User: The target is a bacterial glutaredoxin.

Target sequence: MKKFTIYTTNVCPYCVRAKALFDRKGFAYDELNAEDAKIREEMLAKSGGMRTVPQIFLGHIHIGGCDELYALEKDGKLDGMVEG

Starting nanobody sequence: EVQLVESGGGLVQPGGSLRLSCAASGRIDSSYEVAWYRQAPGKGRELVAGIYLGVGTAYADSVKGRFTISRDNAKNTLYLQMNSLRPEDTAVYYCVATRIRIPGGVIFLEEDFDYWGQGTLVTVSS

Advisor: Every structure and outcome here is a computed prediction, and none has been measured.

User: The first round makes Y59M in the binder's CDR2 and L109E in its CDR3, numbering sequentially along each chain. Does the modelled complex tighten or loosen?

Advisor: The start has no reliable pose, so the old contacts are unknown. The modelled complex loosens. The variant cannot be placed either, leaving the loss unexplained, and the start remains the current lead.

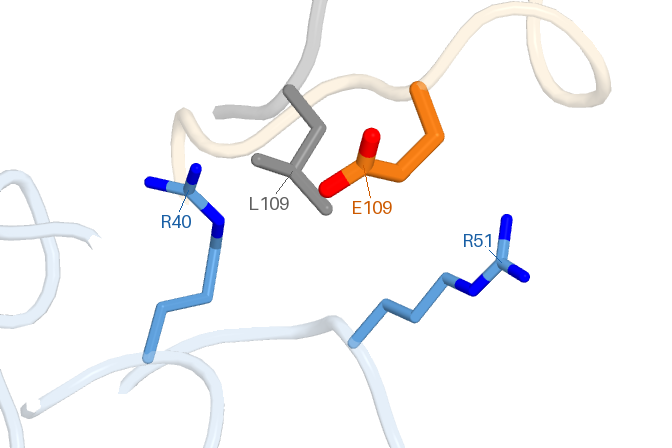
Binder change L109E beside target R40 and R51, with the old side chain gray, the new one orange and target residues blue. The close-ups each come from a single predicted structure, whose polar contacts are dashed; the discussion ignores those that don't recur across predictions.

User: With G104E and F108H in CDR3, would the binder hold on more firmly?

Advisor: No, less firmly, by prediction. Neither version settles into a trustworthy pose, so no contacts explain why. Both changes are dropped.

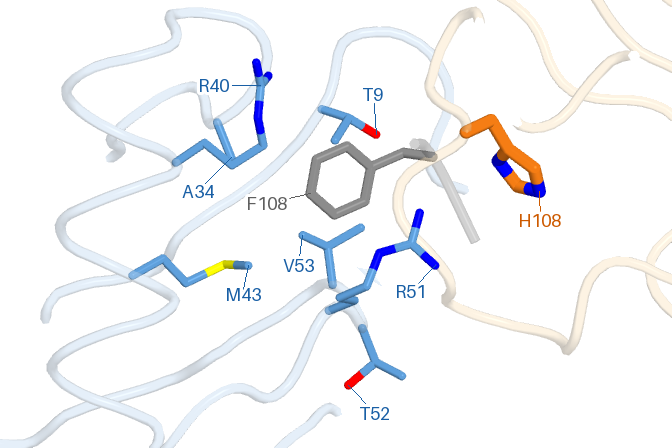
F108H among target residues including T9, A34, R40 and M43.

User: Characterise the effect of F108Q with L109Y.

Advisor: Unfavourable: predicted binding suffers. The placement is still uncertain, and the start stays.

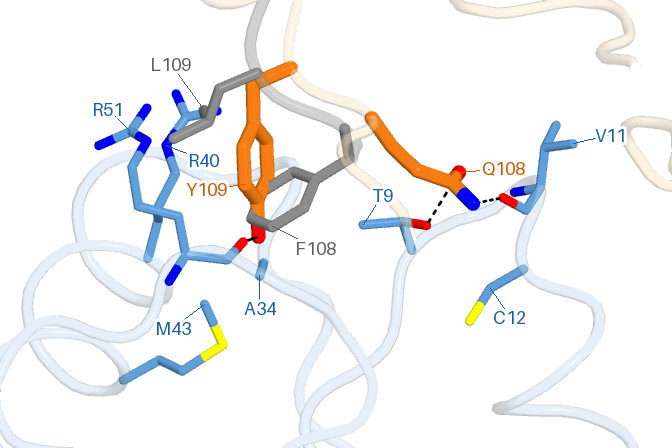
F108Q and L109Y with target residues including T9, R40, M43 and R51.

User: Does Y52L, in CDR2, tighten or loosen the complex?

Advisor: It loosens the modelled complex. There are no dependable contacts to interpret, and leucine is set aside.

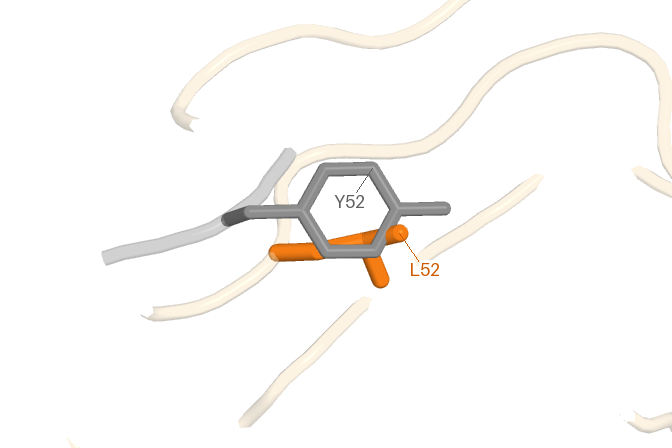
Y52L, with the old binder laid onto the new pose and no target residue close enough to draw.

User: Would G105A, in CDR3, give a firmer hold?

Advisor: Yes, a far firmer one in the model. The binder now takes a definite pose, with its A105 against target T52. Alanine is less flexible than glycine and may help organise the loop in this particular sequence. This becomes the current lead.

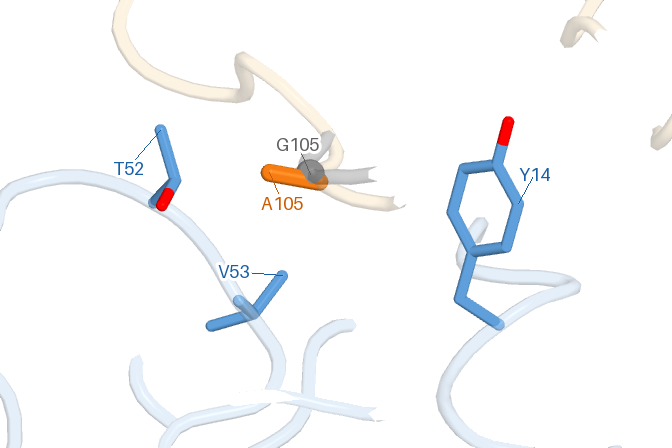
G105A beside target Y14, T52 and V53.

User: Next come I102T and L109S in CDR3. Binder I102 grazes target M50 and T52, while L109 rests on target R40 and R51. What is the effect?

Advisor: Strongly unfavourable: predicted binding suffers and the pose becomes uncertain. Small polar side chains may cover the target's methionine and arginine stems poorly, though neither change is tested alone. The current lead stands.

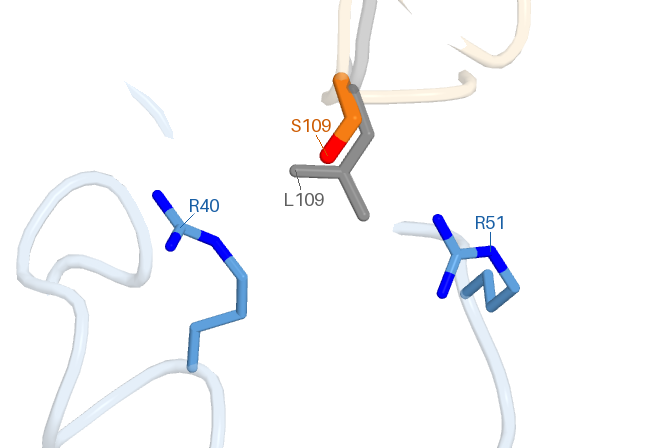
L109S beside target R40 and R51.

User: Binder Y52 lies against target P13 and Y14. Does Y52V tighten or loosen the complex?

Advisor: It tightens the modelled complex and is carried forward. Valine keeps both contacts, while binder A58 gains packing on target V11 and C12, and binder I102 on target M50. Binder L53 loses its backbone hydrogen bond to target Y14, and binder V106 and L109 lose packing on target V53 and R51, respectively. Since leucine does not help the starting design, valine's short, beta-branched shape may matter more than hydrophobicity alone.

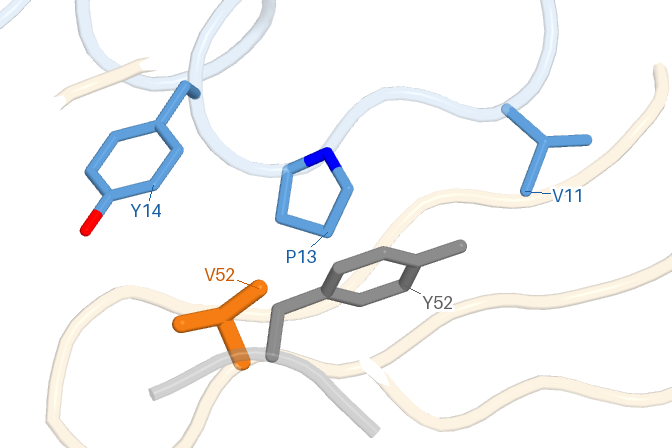
Y52V beside target V11, P13 and Y14.

User: Binder V52 meets target P13 and Y14, and the backbone of binder G104 hydrogen-bonds to target C66 and D67. Would V52F with G104Y hold more firmly?

Advisor: No, far less firmly in the prediction, which no longer places the binder reliably. Either ring could crowd a close-fitting site. Neither is kept.

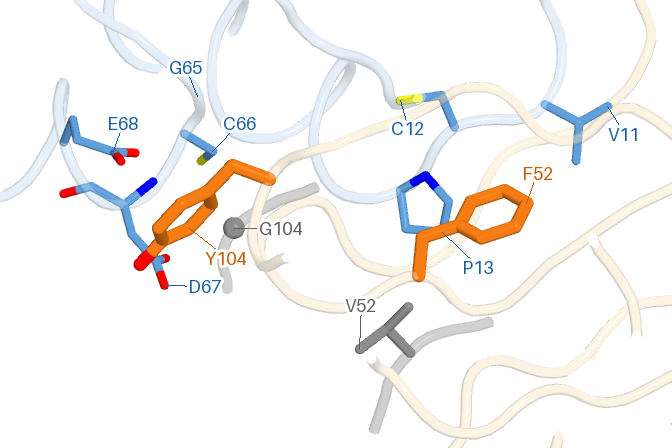
G104Y and V52F laid onto the earlier design's pose, near target residues including P13, C66 and D67.

User: Binder G54 in CDR2 has no consistent contact, and P103 in CDR3 brushes target D67 and E68. Characterise G54R with P103N.

Advisor: Unfavourable: computed binding suffers greatly. Binder R54 finds no steady partner, while N103 packs against target D67. Those contacts do not explain the drop, though losing proline's rigidity might contribute. The current lead is unchanged.

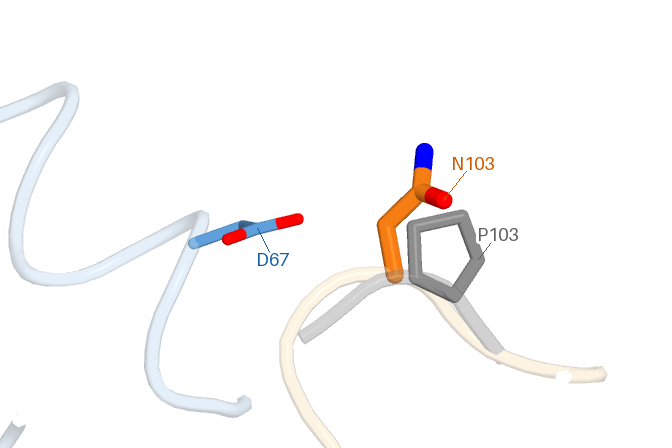
P103N beside target D67.

User: V52P alone replaces the binder valine that rests on target P13 and Y14. Tighter or looser?

Advisor: Much looser in the model, with no dependable pose. Proline lacks a backbone NH and restricts the chain, so it may distort the start of CDR2. Valine stays.

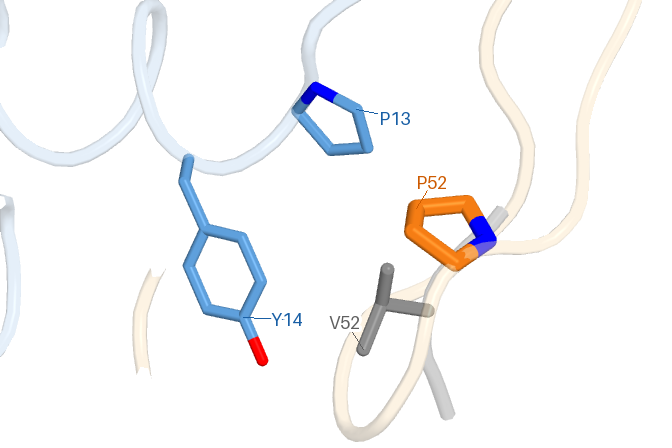
V52P beside target P13 and Y14.

User: In CDR3, I100 has no lasting contact and I107 skims target R51 and T52. Would I100L with I107P grip more firmly?

Advisor: Yes, the predicted grip is firmer, and both join the current lead. Binder L100 just reaches target Y14, and P107 retains the light contacts. Binder F108 trades packing on target A34 for R51, and binder L109 leaves target R40. Proline may set the loop's shape, but the credit cannot be divided.

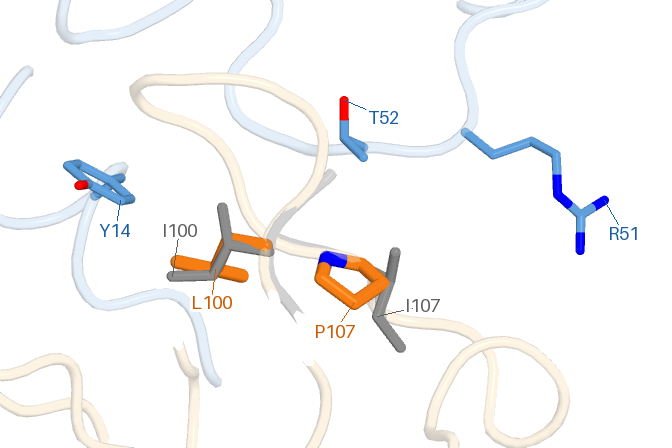
I107P and I100L with target Y14, R51 and T52.

User: Binder V52 still rests on target P13 and Y14, and binder G104 bonds through its backbone to target C66 and D67. Characterise V52W with G104N.

Advisor: Strongly unfavourable: predicted binding suffers and no reliable pose emerges. Tryptophan may be too bulky, and asparagine may not fit where glycine lies so close to the target. Either could be responsible, and both are dropped.

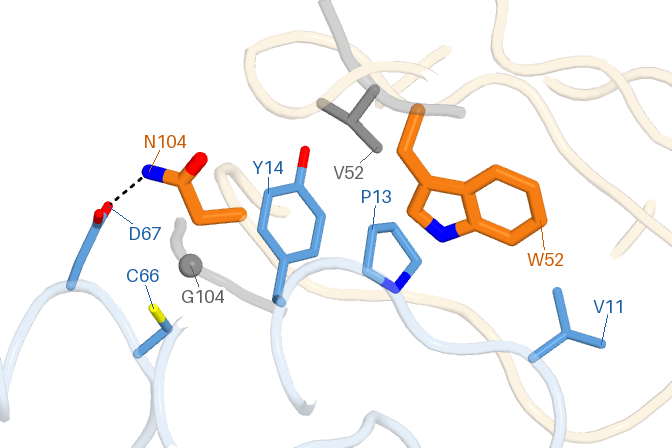
G104N and V52W with target V11, P13, Y14, C66 and D67.

User: E33 in CDR1 lightly touches target V11 and P13, and A58 in CDR2 sits against target V11, C12 and P13. Do E33F and A58G tighten or loosen the complex?

Advisor: They tighten the modelled complex, and both are kept. Binder F33 packs against target P13, while G58 skims target N10 through P13. Binder F108 returns from target R51 to A34, and L109 regains target R40. Binder V55 and I102 lose packing on target R17 and T52, respectively. A ring may suit the nonpolar proline better than a carboxylate does, or glycine may help by making room.

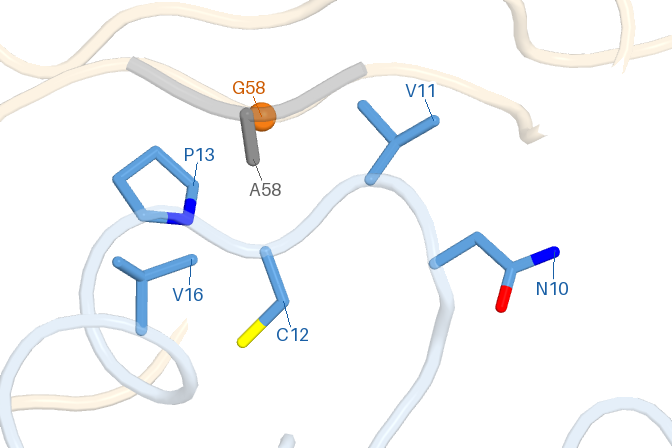
A58G beside target N10, V11, C12, P13 and V16.

User: Binder F108 nestles among target T9, A34, R40, M43, T52 and V53, and binder L109 leans on target R40. Would F108W with L109I hold more firmly?

Advisor: No, far less firmly in the model, so neither is kept. Binder W108 reaches target E35 and hydrogen-bonds to the target's R51 backbone, but loses M43 and T52. Binder I109 only grazes target R51, and binder E111 loses its salt bridge to that arginine. Tryptophan may be too large for the pocket, although isoleucine could share the blame.

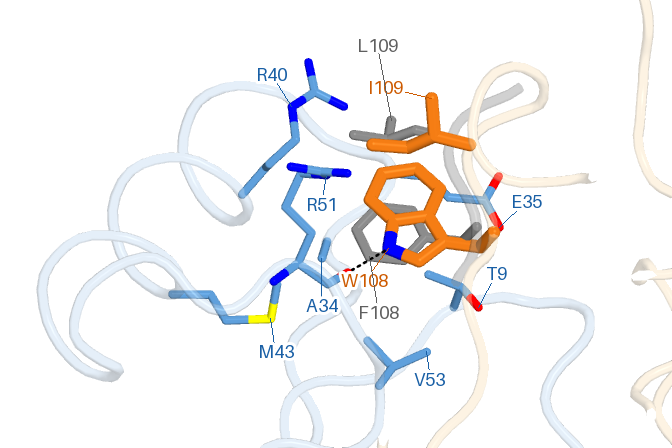
F108W and L109I with target residues including E35, R40, M43 and R51.

User: What is the effect of G104T alone, at the binder glycine whose backbone bonds to target C66 and D67?

Advisor: Unfavourable: computed binding suffers greatly, and glycine stays. Binder T104 packs against target Y14 and D67 and hydrogen-bonds to the backbones of C66 and D67. Binder Y59 gains a backbone bond with target N10, while binder I102 loses target M50. Despite the added contacts, accommodating a side chain here may strain the loop.

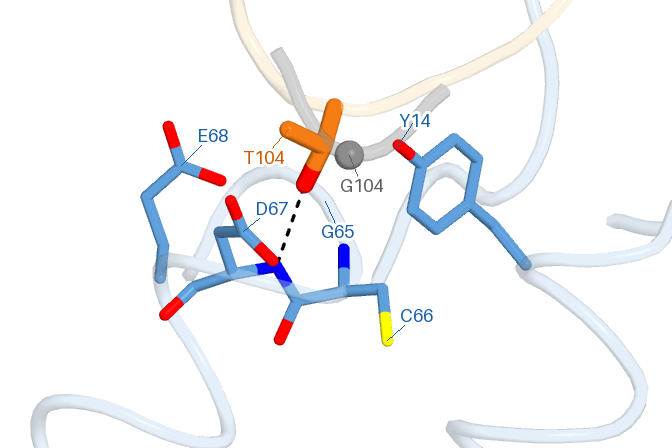
G104T beside target Y14, G65, C66, D67 and E68.

User: Does G104Y alone, replacing that same glycine, tighten or loosen the complex?

Advisor: It loosens the modelled complex greatly and is set aside. Binder Y104 lies against target Y14, C66 and D67, but both backbone hydrogen bonds are gone. Every replacement tried here accompanies a loss, suggesting that the loop needs glycine's small size or backbone freedom.

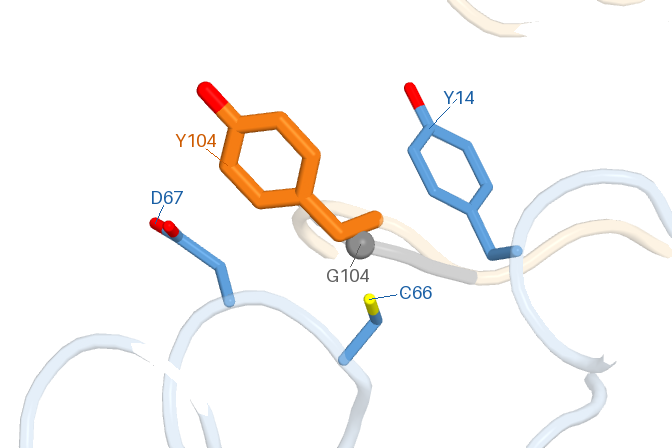
G104Y beside target Y14, C66 and D67.

User: Binder I102 rests on target M50, and binder A105 brushes target Y14, T52, V53 and P54. Would I102E with A105G give a firmer hold?

Advisor: No, the predicted hold is about as firm as before, and the current lead stands. Binder E102 packs against target M50 and T52, G105 keeps the same light contacts, and binder V106 gains target P13. Glutamate's carbon stem may stand in for isoleucine. Alanine may matter less now that other changes support the pose, or the two effects may cancel.

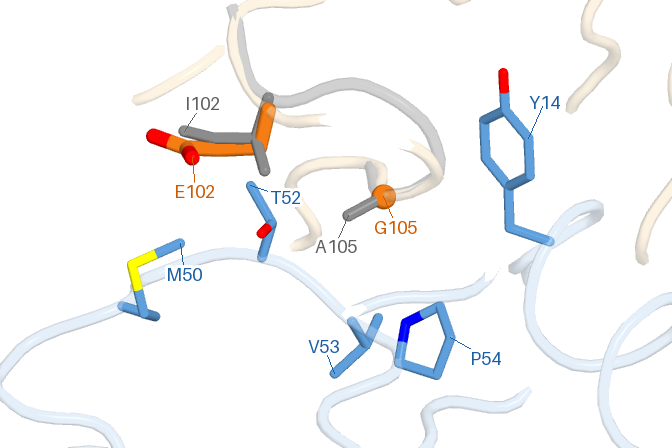
A105G and I102E with target Y14, M50, T52, V53 and P54.

User: Characterise F108Q with L109Y on the current lead, where binder F108 fills its pocket and L109 meets target R40.

Advisor: Strongly unfavourable: predicted binding suffers, and the pair is dropped again. Binder Q108 hydrogen-bonds to the target's R51 backbone but packs only against T9. Binder Y109 hydrogen-bonds to target R40 and rests on R40 and R51. The new polar bonds probably cannot repay the lost aromatic packing, though neither change is isolated.

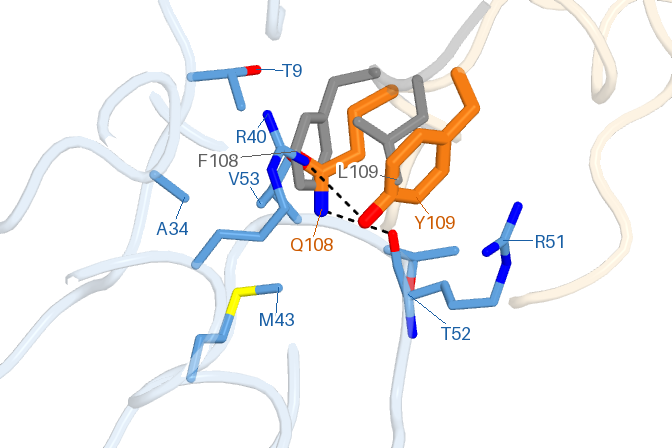
F108Q and L109Y among target residues including T9, R40, M43 and R51.

User: Binder L100 just reaches target Y14. Does L100Y tighten or loosen the complex?

Advisor: It loosens the modelled complex, so leucine stays. Binder Y100 packs against target Y14 and hydrogen-bonds to it, and binder Y59 gains a backbone bond with target N10. These added contacts do not account for the loss.

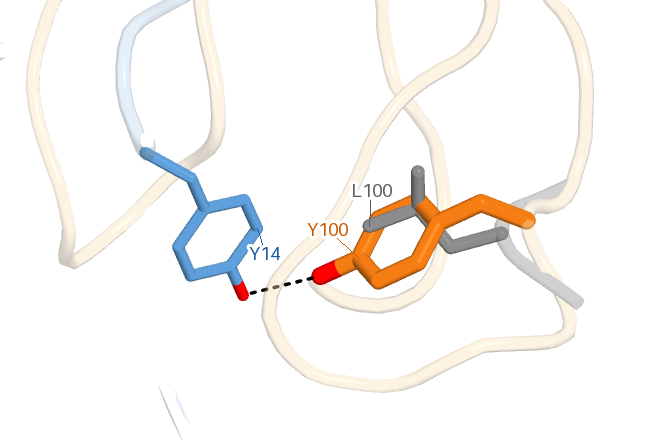
L100Y beside target Y14.

User: Which design ranks highest overall?

Advisor: The one carrying E33F, Y52V, A58G, I100L, G105A and I107P. It is predicted to bind far better than the start, with a confidently modelled interface.

Its sequence: EVQLVESGGGLVQPGGSLRLSCAASGRIDSSYFVAWYRQAPGKGRELVAGIVLGVGTGYADSVKGRFTISRDNAKNTLYLQMNSLRPEDTAVYYCVATRLRIPGAVPFLEEDFDYWGQGTLVTVSS

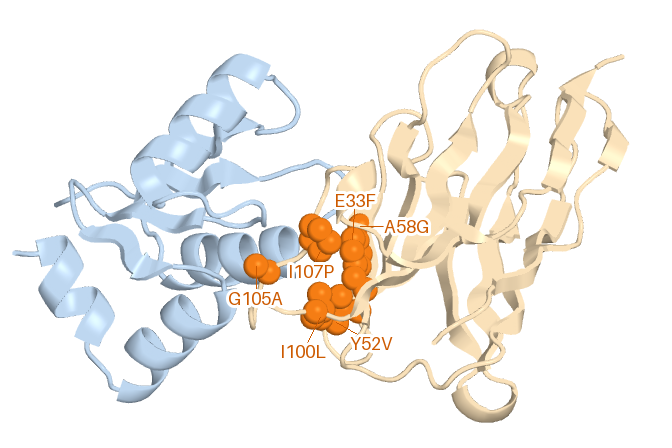
The whole final complex, with the target pale blue, the binder pale orange and side chains that differ from the start as orange spheres.

User: What does this target want from a binder?

Advisor: The predictions favour a CDR3 lying backbone to backbone with the target. Glycine at binder 104 bonds to target C66 and D67, while binder V106 bonds to target V53 and packs against C12 and Y14. Phenylalanine at binder 108 fills the pocket around target T9, A34, R40 and M43, with leucine at 109 resting on R40. Binder 102 needs enough carbon chain to cover target M50, and the binder's acidic E111 and D112 form salt bridges with target R51.

The target's V11, P13 and Y14 patch favours nonpolar partners: binder framework L47 on V11, F33 on P13, and compact valines at 52 and 55 on P13 and Y14.

The predictions disfavour replacing binder G104, and putting proline or a large ring at 52. Polar or oversized residues at 108 and replacements for L109 also fare poorly, though only paired changes test them. Extra hydrogen bonds alone do not improve modelled binding here; a close fit appears to matter more.